# Mutating a minibinder against ribosomal protein uS9

The binder covers a patch of bacterial small ribosomal subunit protein uS9 made of neighbouring β-strands, a lysine-bearing turn and a glycine-rich loop leading into a helix. It is a 63-residue minibinder with three helices. All structures and outcomes here reflect how a prediction model sees the interface, and none comes from an experiment.

Target sequence: MSRIYATGKRKTAVAKVWLTKGSGKITVNGMSLDEWLGGHEALKLRVRLPLALTKMSESVDVVATTLGGGYSAQADALKHGISKALCAMDDNLRSVLKPHGLLTRDARVVERKKYGKHKARRSPQFSKR

Starting binder: MTIKELTNMLNNSEGMSIKEQKALARMWIAAFGDSPETYMGLTKEDGEDQLAYLDELEEEEEQ

Each step mutates the incumbent, the best binder so far, and is compared with it. Mutations carry forward only when the variant becomes the incumbent.

## Glu14Asp

Binder loop residue Glu14 forms a salt bridge with target Lys11 and touches Gly69. Shortening it to aspartate leaves the modelled interaction about level. Asp14 loses the bridge but hydrogen-bonds to the backbone of target Gly70, which may compensate.

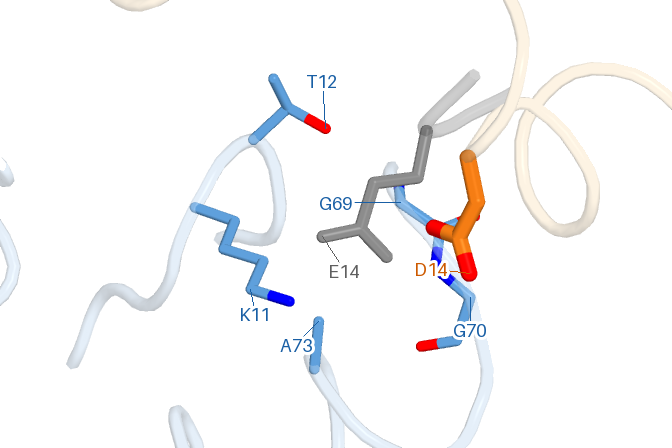
Glu14Asp near target Lys11, Gly69 and Gly70, with the old side chain gray, the new one orange and target residues blue. Throughout, dashed lines are the polar contacts of just the one model drawn; only those that persist from model to model count as bonds in the text.

## Leu10Met, Glu14Ser and Gly41Asn

Leu10, in helix 1, rests on target Leu67, Glu14 pairs with target Lys11, and loop residue Gly41 grazes target Thr65. The variant ties with the incumbent in silico. Met10 keeps the Leu67 contact, Asn41 only brushes the target, and Ser14 gives up the salt bridge, which again looks dispensable.

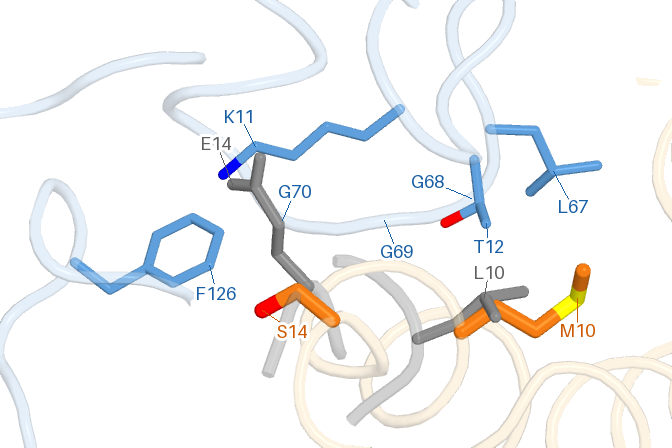
Glu14Ser and Leu10Met near target Lys11, Leu67 and Gly69.

## Glu14Ile and Gln21His

Glu14 reaches target Lys11 and Gly69, while Gln21, in helix 2, hydrogen-bonds to target Thr12. The modelled interaction gets far weaker. No reliable binding pose emerges, so neither mutation can be singled out.

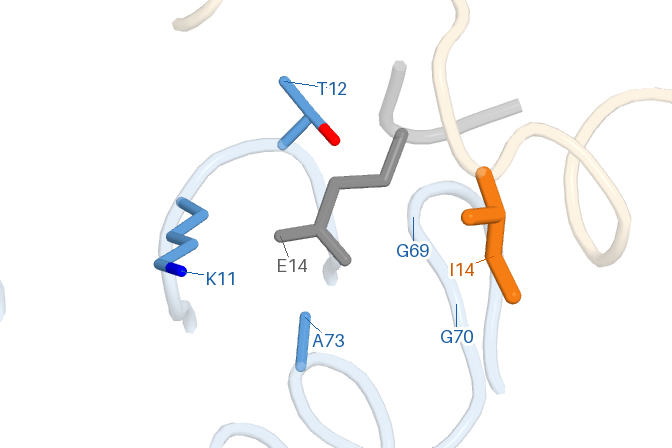
Glu14Ile near target Lys11, Gly69 and Gly70.

## Asp46Ile

Asp46, in helix 3, makes a salt bridge with target Lys16. The isoleucine variant outperforms in silico and becomes the incumbent. Ile46 lies across target Val14, Lys16, Thr65, Thr66 and Leu67. Covering this strand surface with a branched hydrophobic side chain is probably worth more than the charge pair, especially as binder Asp49 still pairs with Lys16.

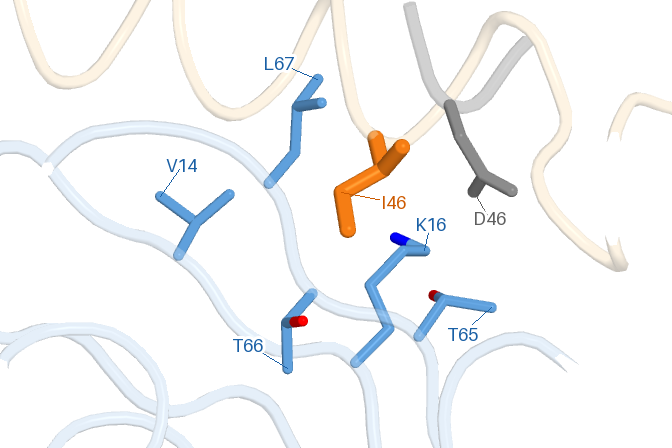
Asp46Ile against target Val14, Lys16, Thr65, Thr66 and Leu67.

## Gln50Trp

Gln50, one helical turn along, hydrogen-bonds to the backbone of target Thr12 and touches Val14. With tryptophan here, the design underperforms badly in silico. The model cannot place the binder with confidence, perhaps because the large ring lacks room among its present neighbours.

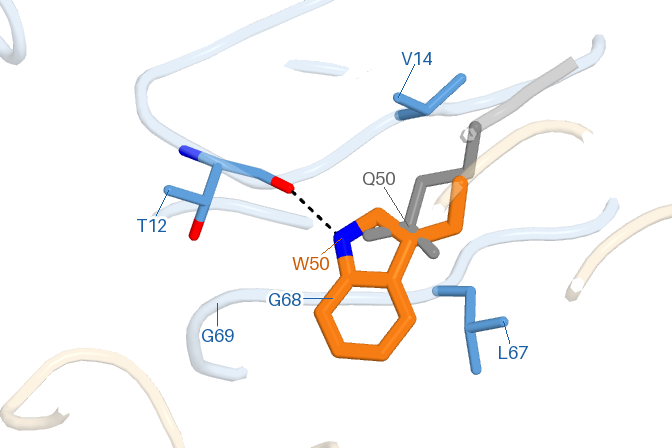
Gln50Trp near target Thr12, Val14 and Leu67.

## Leu42Phe and Ile46Glu

Loop residue Leu42 touches target Asn29 and Thr65, and Ile46 covers the strands. The modelled interaction weakens sharply. The binder shifts, Phe42 settles on target Thr65, Thr66 and Leu67, and Glu46 contacts only Lys16, through a salt bridge. Lost hydrophobic cover at 46 is a plausible cause, though the bulkier Phe42 may contribute.

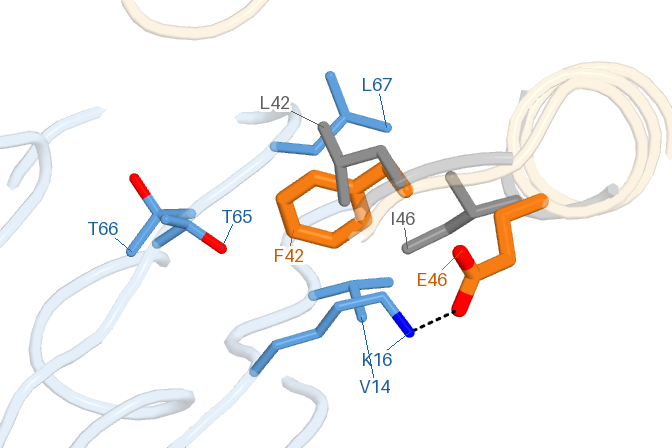
Leu42Phe and Ile46Glu near target Lys16, Thr65 and Leu67, with the old binder laid onto the new pose.

## Gly41Ala and Glu62Asn

Gly41 only skims target Thr65, and Glu62, near the end of helix 3, has no lasting target contact. The modelled interaction gets stronger, and both mutations join the incumbent. Ala41 rests against target Asn29, while Asn62 stays clear of the interface. The added methyl group may fill a gap or steady the loop, but its effect is not isolated.

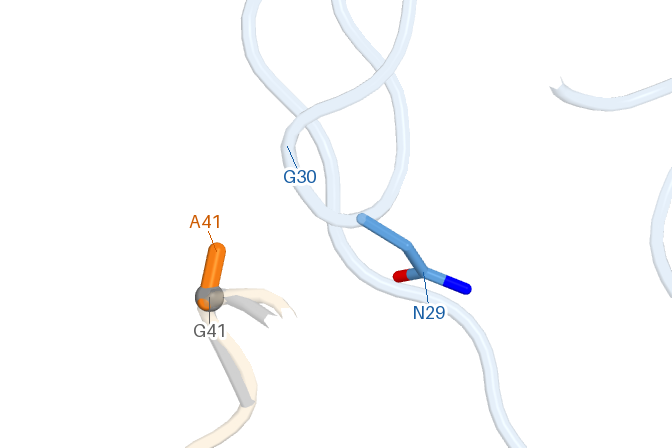
Gly41Ala near target Asn29 and Gly30, with the old binder laid onto the new pose.

## Trp28Phe and Gln50Trp

Trp28, in helix 2, leans on target Leu67, and Gln50 contacts target Thr12 and Val14. The pair underperforms by a wide margin in silico. Again there is no dependable pose, so a smaller ring at 28 does not appear to accommodate Trp50.

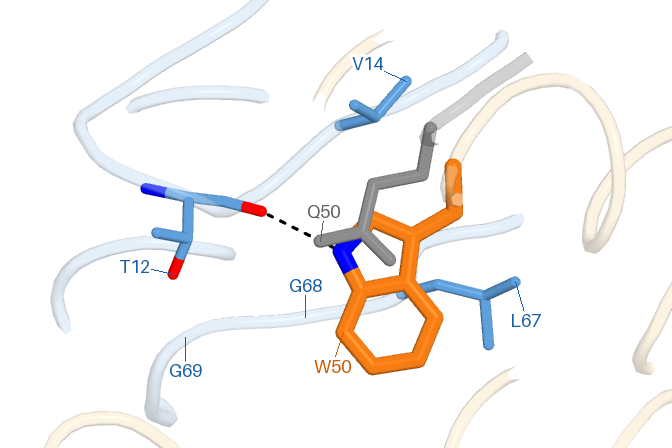
Gln50Trp near target Thr12, Val14, Leu67 and Gly68.

## Ile46Met, Gly47Leu and Tyr53Ser

In helix 3, Ile46 spans the strands and Gly47 just reaches target Leu67. Tyr53 touches target Lys9, Lys11, Thr12, Val14 and Arg105, hydrogen-bonding to Arg105 and the Lys11 backbone. The modelled interaction becomes much weaker, with no trustworthy pose. Losing the tyrosine ring and crowding position 47 are both possible causes.

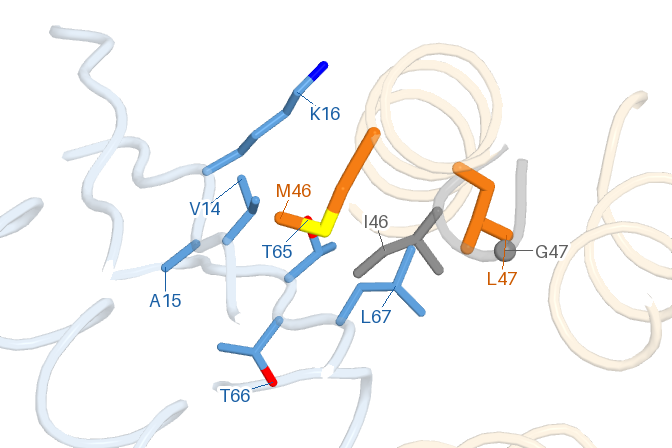
Ile46Met and Gly47Leu near target Val14, Lys16 and Leu67.

## Leu10Ala and Trp28Phe

Both old side chains touch target Leu67, and Leu10 also makes a backbone hydrogen bond with target Gly69. This variant underperforms in silico. Ala10 and Phe28 retain those contacts, but binder Asn11 loses its hydrogen bond to target Gly68. Shrinking both residues may leave Leu67 too loosely enclosed.

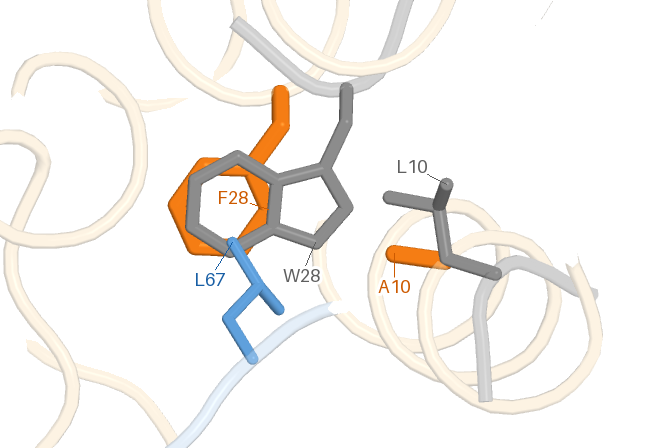
Leu10Ala and Trp28Phe beside target Leu67.

## Leu10Ala, Glu37Ile and Gln50Trp

Leu10 contacts target Leu67 and Gly69, loop residue Glu37 has no steady partner, and Gln50 contacts target Thr12 and Val14. Together the mutations outperform the incumbent in silico, and all three carry forward.

Trp50 keeps the hydrogen bond to the target's Thr12 backbone and spreads over Val14, Leu67 and Gly68. Ala10 retains its contacts, and Ile37 makes no lasting ones. Both earlier Trp50 variants had Leu10, so alanine may free the space the ring needs, although a role for Ile37 cannot be excluded.

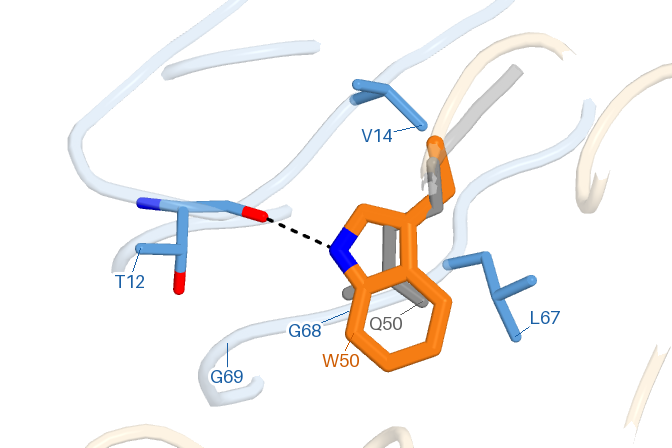
Gln50Trp against target Thr12, Val14, Leu67 and Gly68.

## Trp28Phe and Glu56Gln

Trp28 sits on target Leu67, and Glu56, in helix 3, grazes target Lys9. The modelled interaction gets weaker. Both replacements keep these contacts, but binder Asn11 loses its hydrogen bond to target Tyr71, hinting that helix 1 is disturbed.

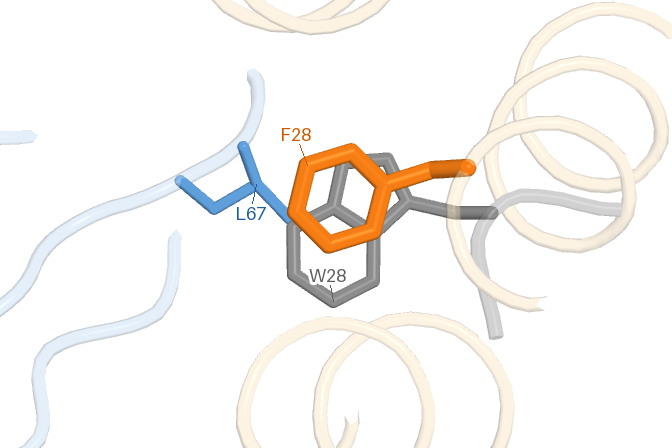
Trp28Phe beside target Leu67.

## Gln21His and Ala41Thr

Gln21 hydrogen-bonds to target Thr12, and Ala41 touches target Asn29. In silico, the variant underperforms. His21 preserves the Thr12 bond, while Thr41 trades Asn29 for a hydrogen bond to the target's Gly30 backbone. Binder Asn11 switches its bond from target Tyr71 to Gly68. These exchanges reveal no clear cause.

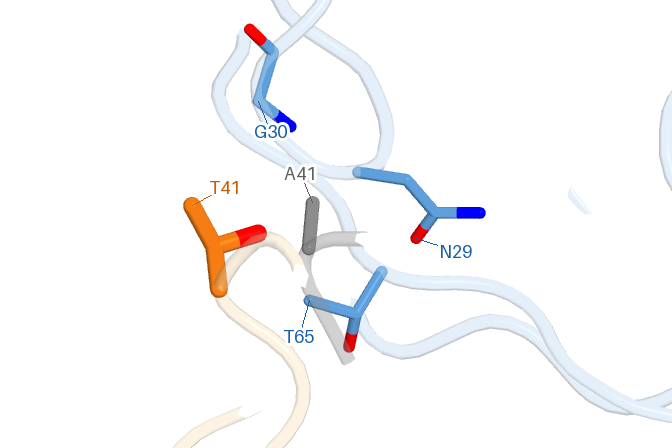
Ala41Thr near target Asn29, Gly30 and Thr65.

## Met9Leu, Trp28Phe and Glu56Gln

Met9, in helix 1, has no consistent target contact, Trp28 meets target Leu67, and Glu56 skims target Lys9. The modelled interaction turns far weaker. Leu9 stays off the target, Phe28 still meets Leu67, and Gln56 also brushes target Arg105. The contacts do not explain so large a drop.

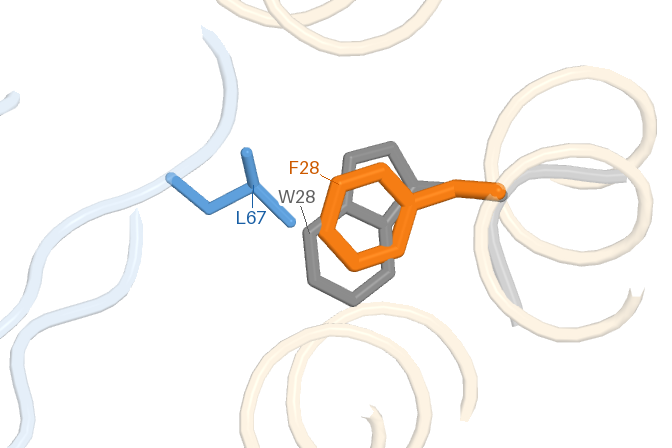
Trp28Phe next to target Leu67.

## Trp28Phe

Here only Trp28, which lies against target Leu67, changes. The design underperforms in silico. Phe28 still reaches Leu67, but binder Asn11 loses both its hydrogen bond and its packing with target Tyr71. The larger ring may therefore help hold helix 1 in position.

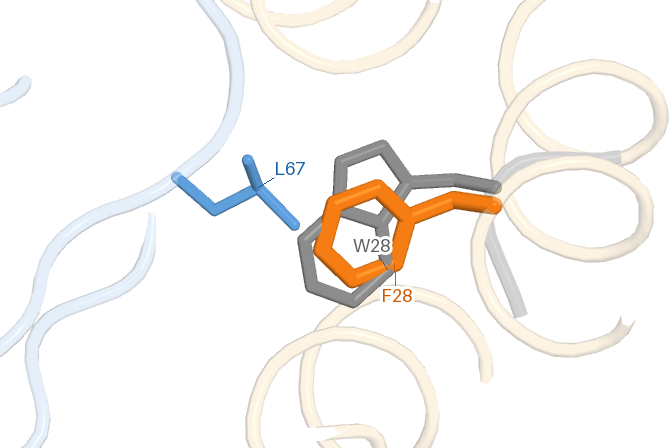
Trp28Phe alone, beside target Leu67.

## Asn12Phe, Glu14Arg and Tyr53Leu

Asn12, ending helix 1, makes a backbone hydrogen bond with target Gly69. Glu14 pairs with target Lys11, and Tyr53 bridges that turn and target Arg105. The modelled interaction is much weaker, and no convincing pose remains. Arg14 could repel Lys11 and Leu53 lacks the hydrogen-bonding hydroxyl, but the three effects cannot be separated.

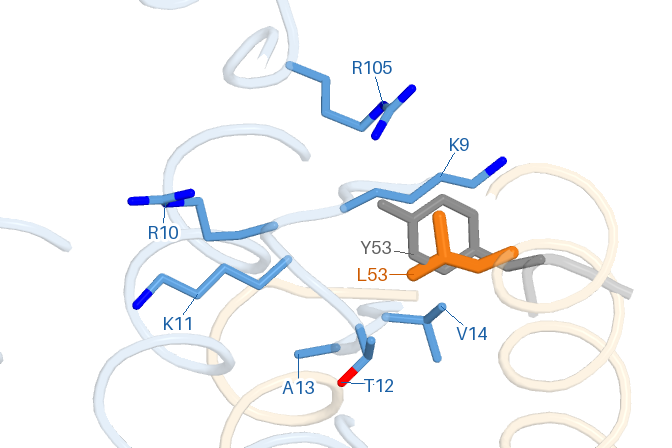
Tyr53Leu near target Lys9, Lys11, Thr12 and Arg105, with the variant laid onto the earlier design's pose.

## Tyr53Ser and Leu57Val

Tyr53 lies along the target's Lys11 turn, and Leu57, further down helix 3, touches target Thr12 and Val110. The variant heavily underperforms in silico. Ser53 hardly reaches the target, Val57 loses Val110, and the salt bridge from binder Glu60 to target Arg105 disappears. The smaller side chains probably leave this end of the helix poorly anchored.

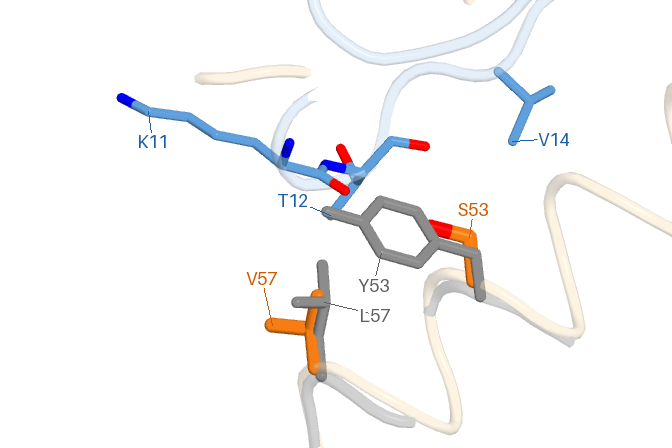
Tyr53Ser and Leu57Val near target Lys11, Thr12 and Val14, with the old binder laid onto the new pose.

## Asp55Glu

Asp55, in helix 3, makes no persistent target contact. The modelled interaction is essentially unchanged, and the incumbent stays. Glu55 keeps the charge and likewise has no regular partner on the target.

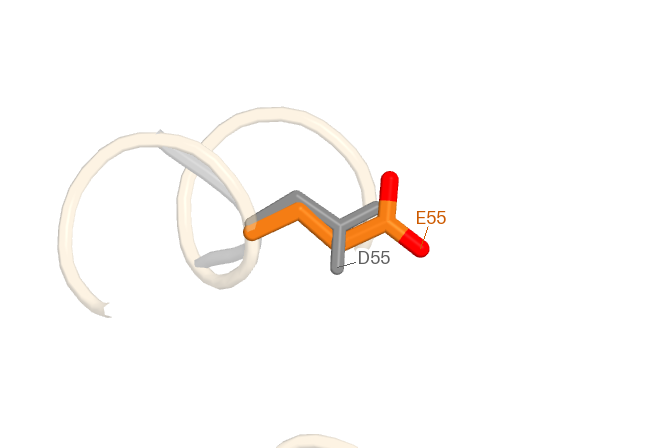
Asp55Glu, with no target residue close enough to be drawn.

## The resulting design

The best design carries Leu10Ala, Glu37Ile, Gly41Ala, Asp46Ile, Gln50Trp and Glu62Asn. It far outperforms the starting binder in silico, and its interface is predicted with confidence.

Final binder: MTIKELTNMANNSEGMSIKEQKALARMWIAAFGDSPITYMALTKEIGEDWLAYLDELEEEENQ

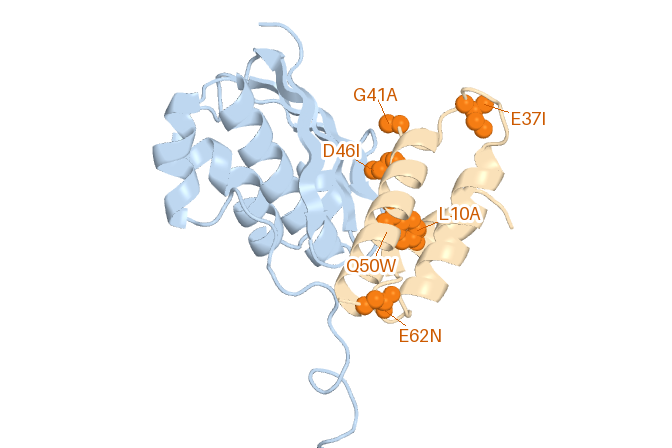
The whole final complex, with the target pale blue, the binder pale orange and side chains that differ from the start as orange spheres.

## What this target wants from a binder

The predictions favor hydrophobic cover over target Val14 and Leu67: isoleucine at binder position 46, tryptophan at 28, and tryptophan at 50 when accompanied by Ala10 and Ile37. They also favor keeping Tyr53 and Leu57 against the target's Lys11–Thr12 turn, with a small alanine at 41 beside target Asn29.

Polar contacts frame this core in the model. The binder backbone around positions 10 to 13 bonds to target Gly69, binder Asn11 to target Tyr71 and Gln74, and binder Gln21 to target Thr12. Binder Asp49 and Glu60 pair with target Lys16 and Arg105, while position 14 tolerates small polar residues without its salt bridge.

The predictions argue against an acidic residue at 46, phenylalanine at 28, and Trp50 alongside Leu10. Every variant that replaces Tyr53 also fares far worse, though always with other mutations present.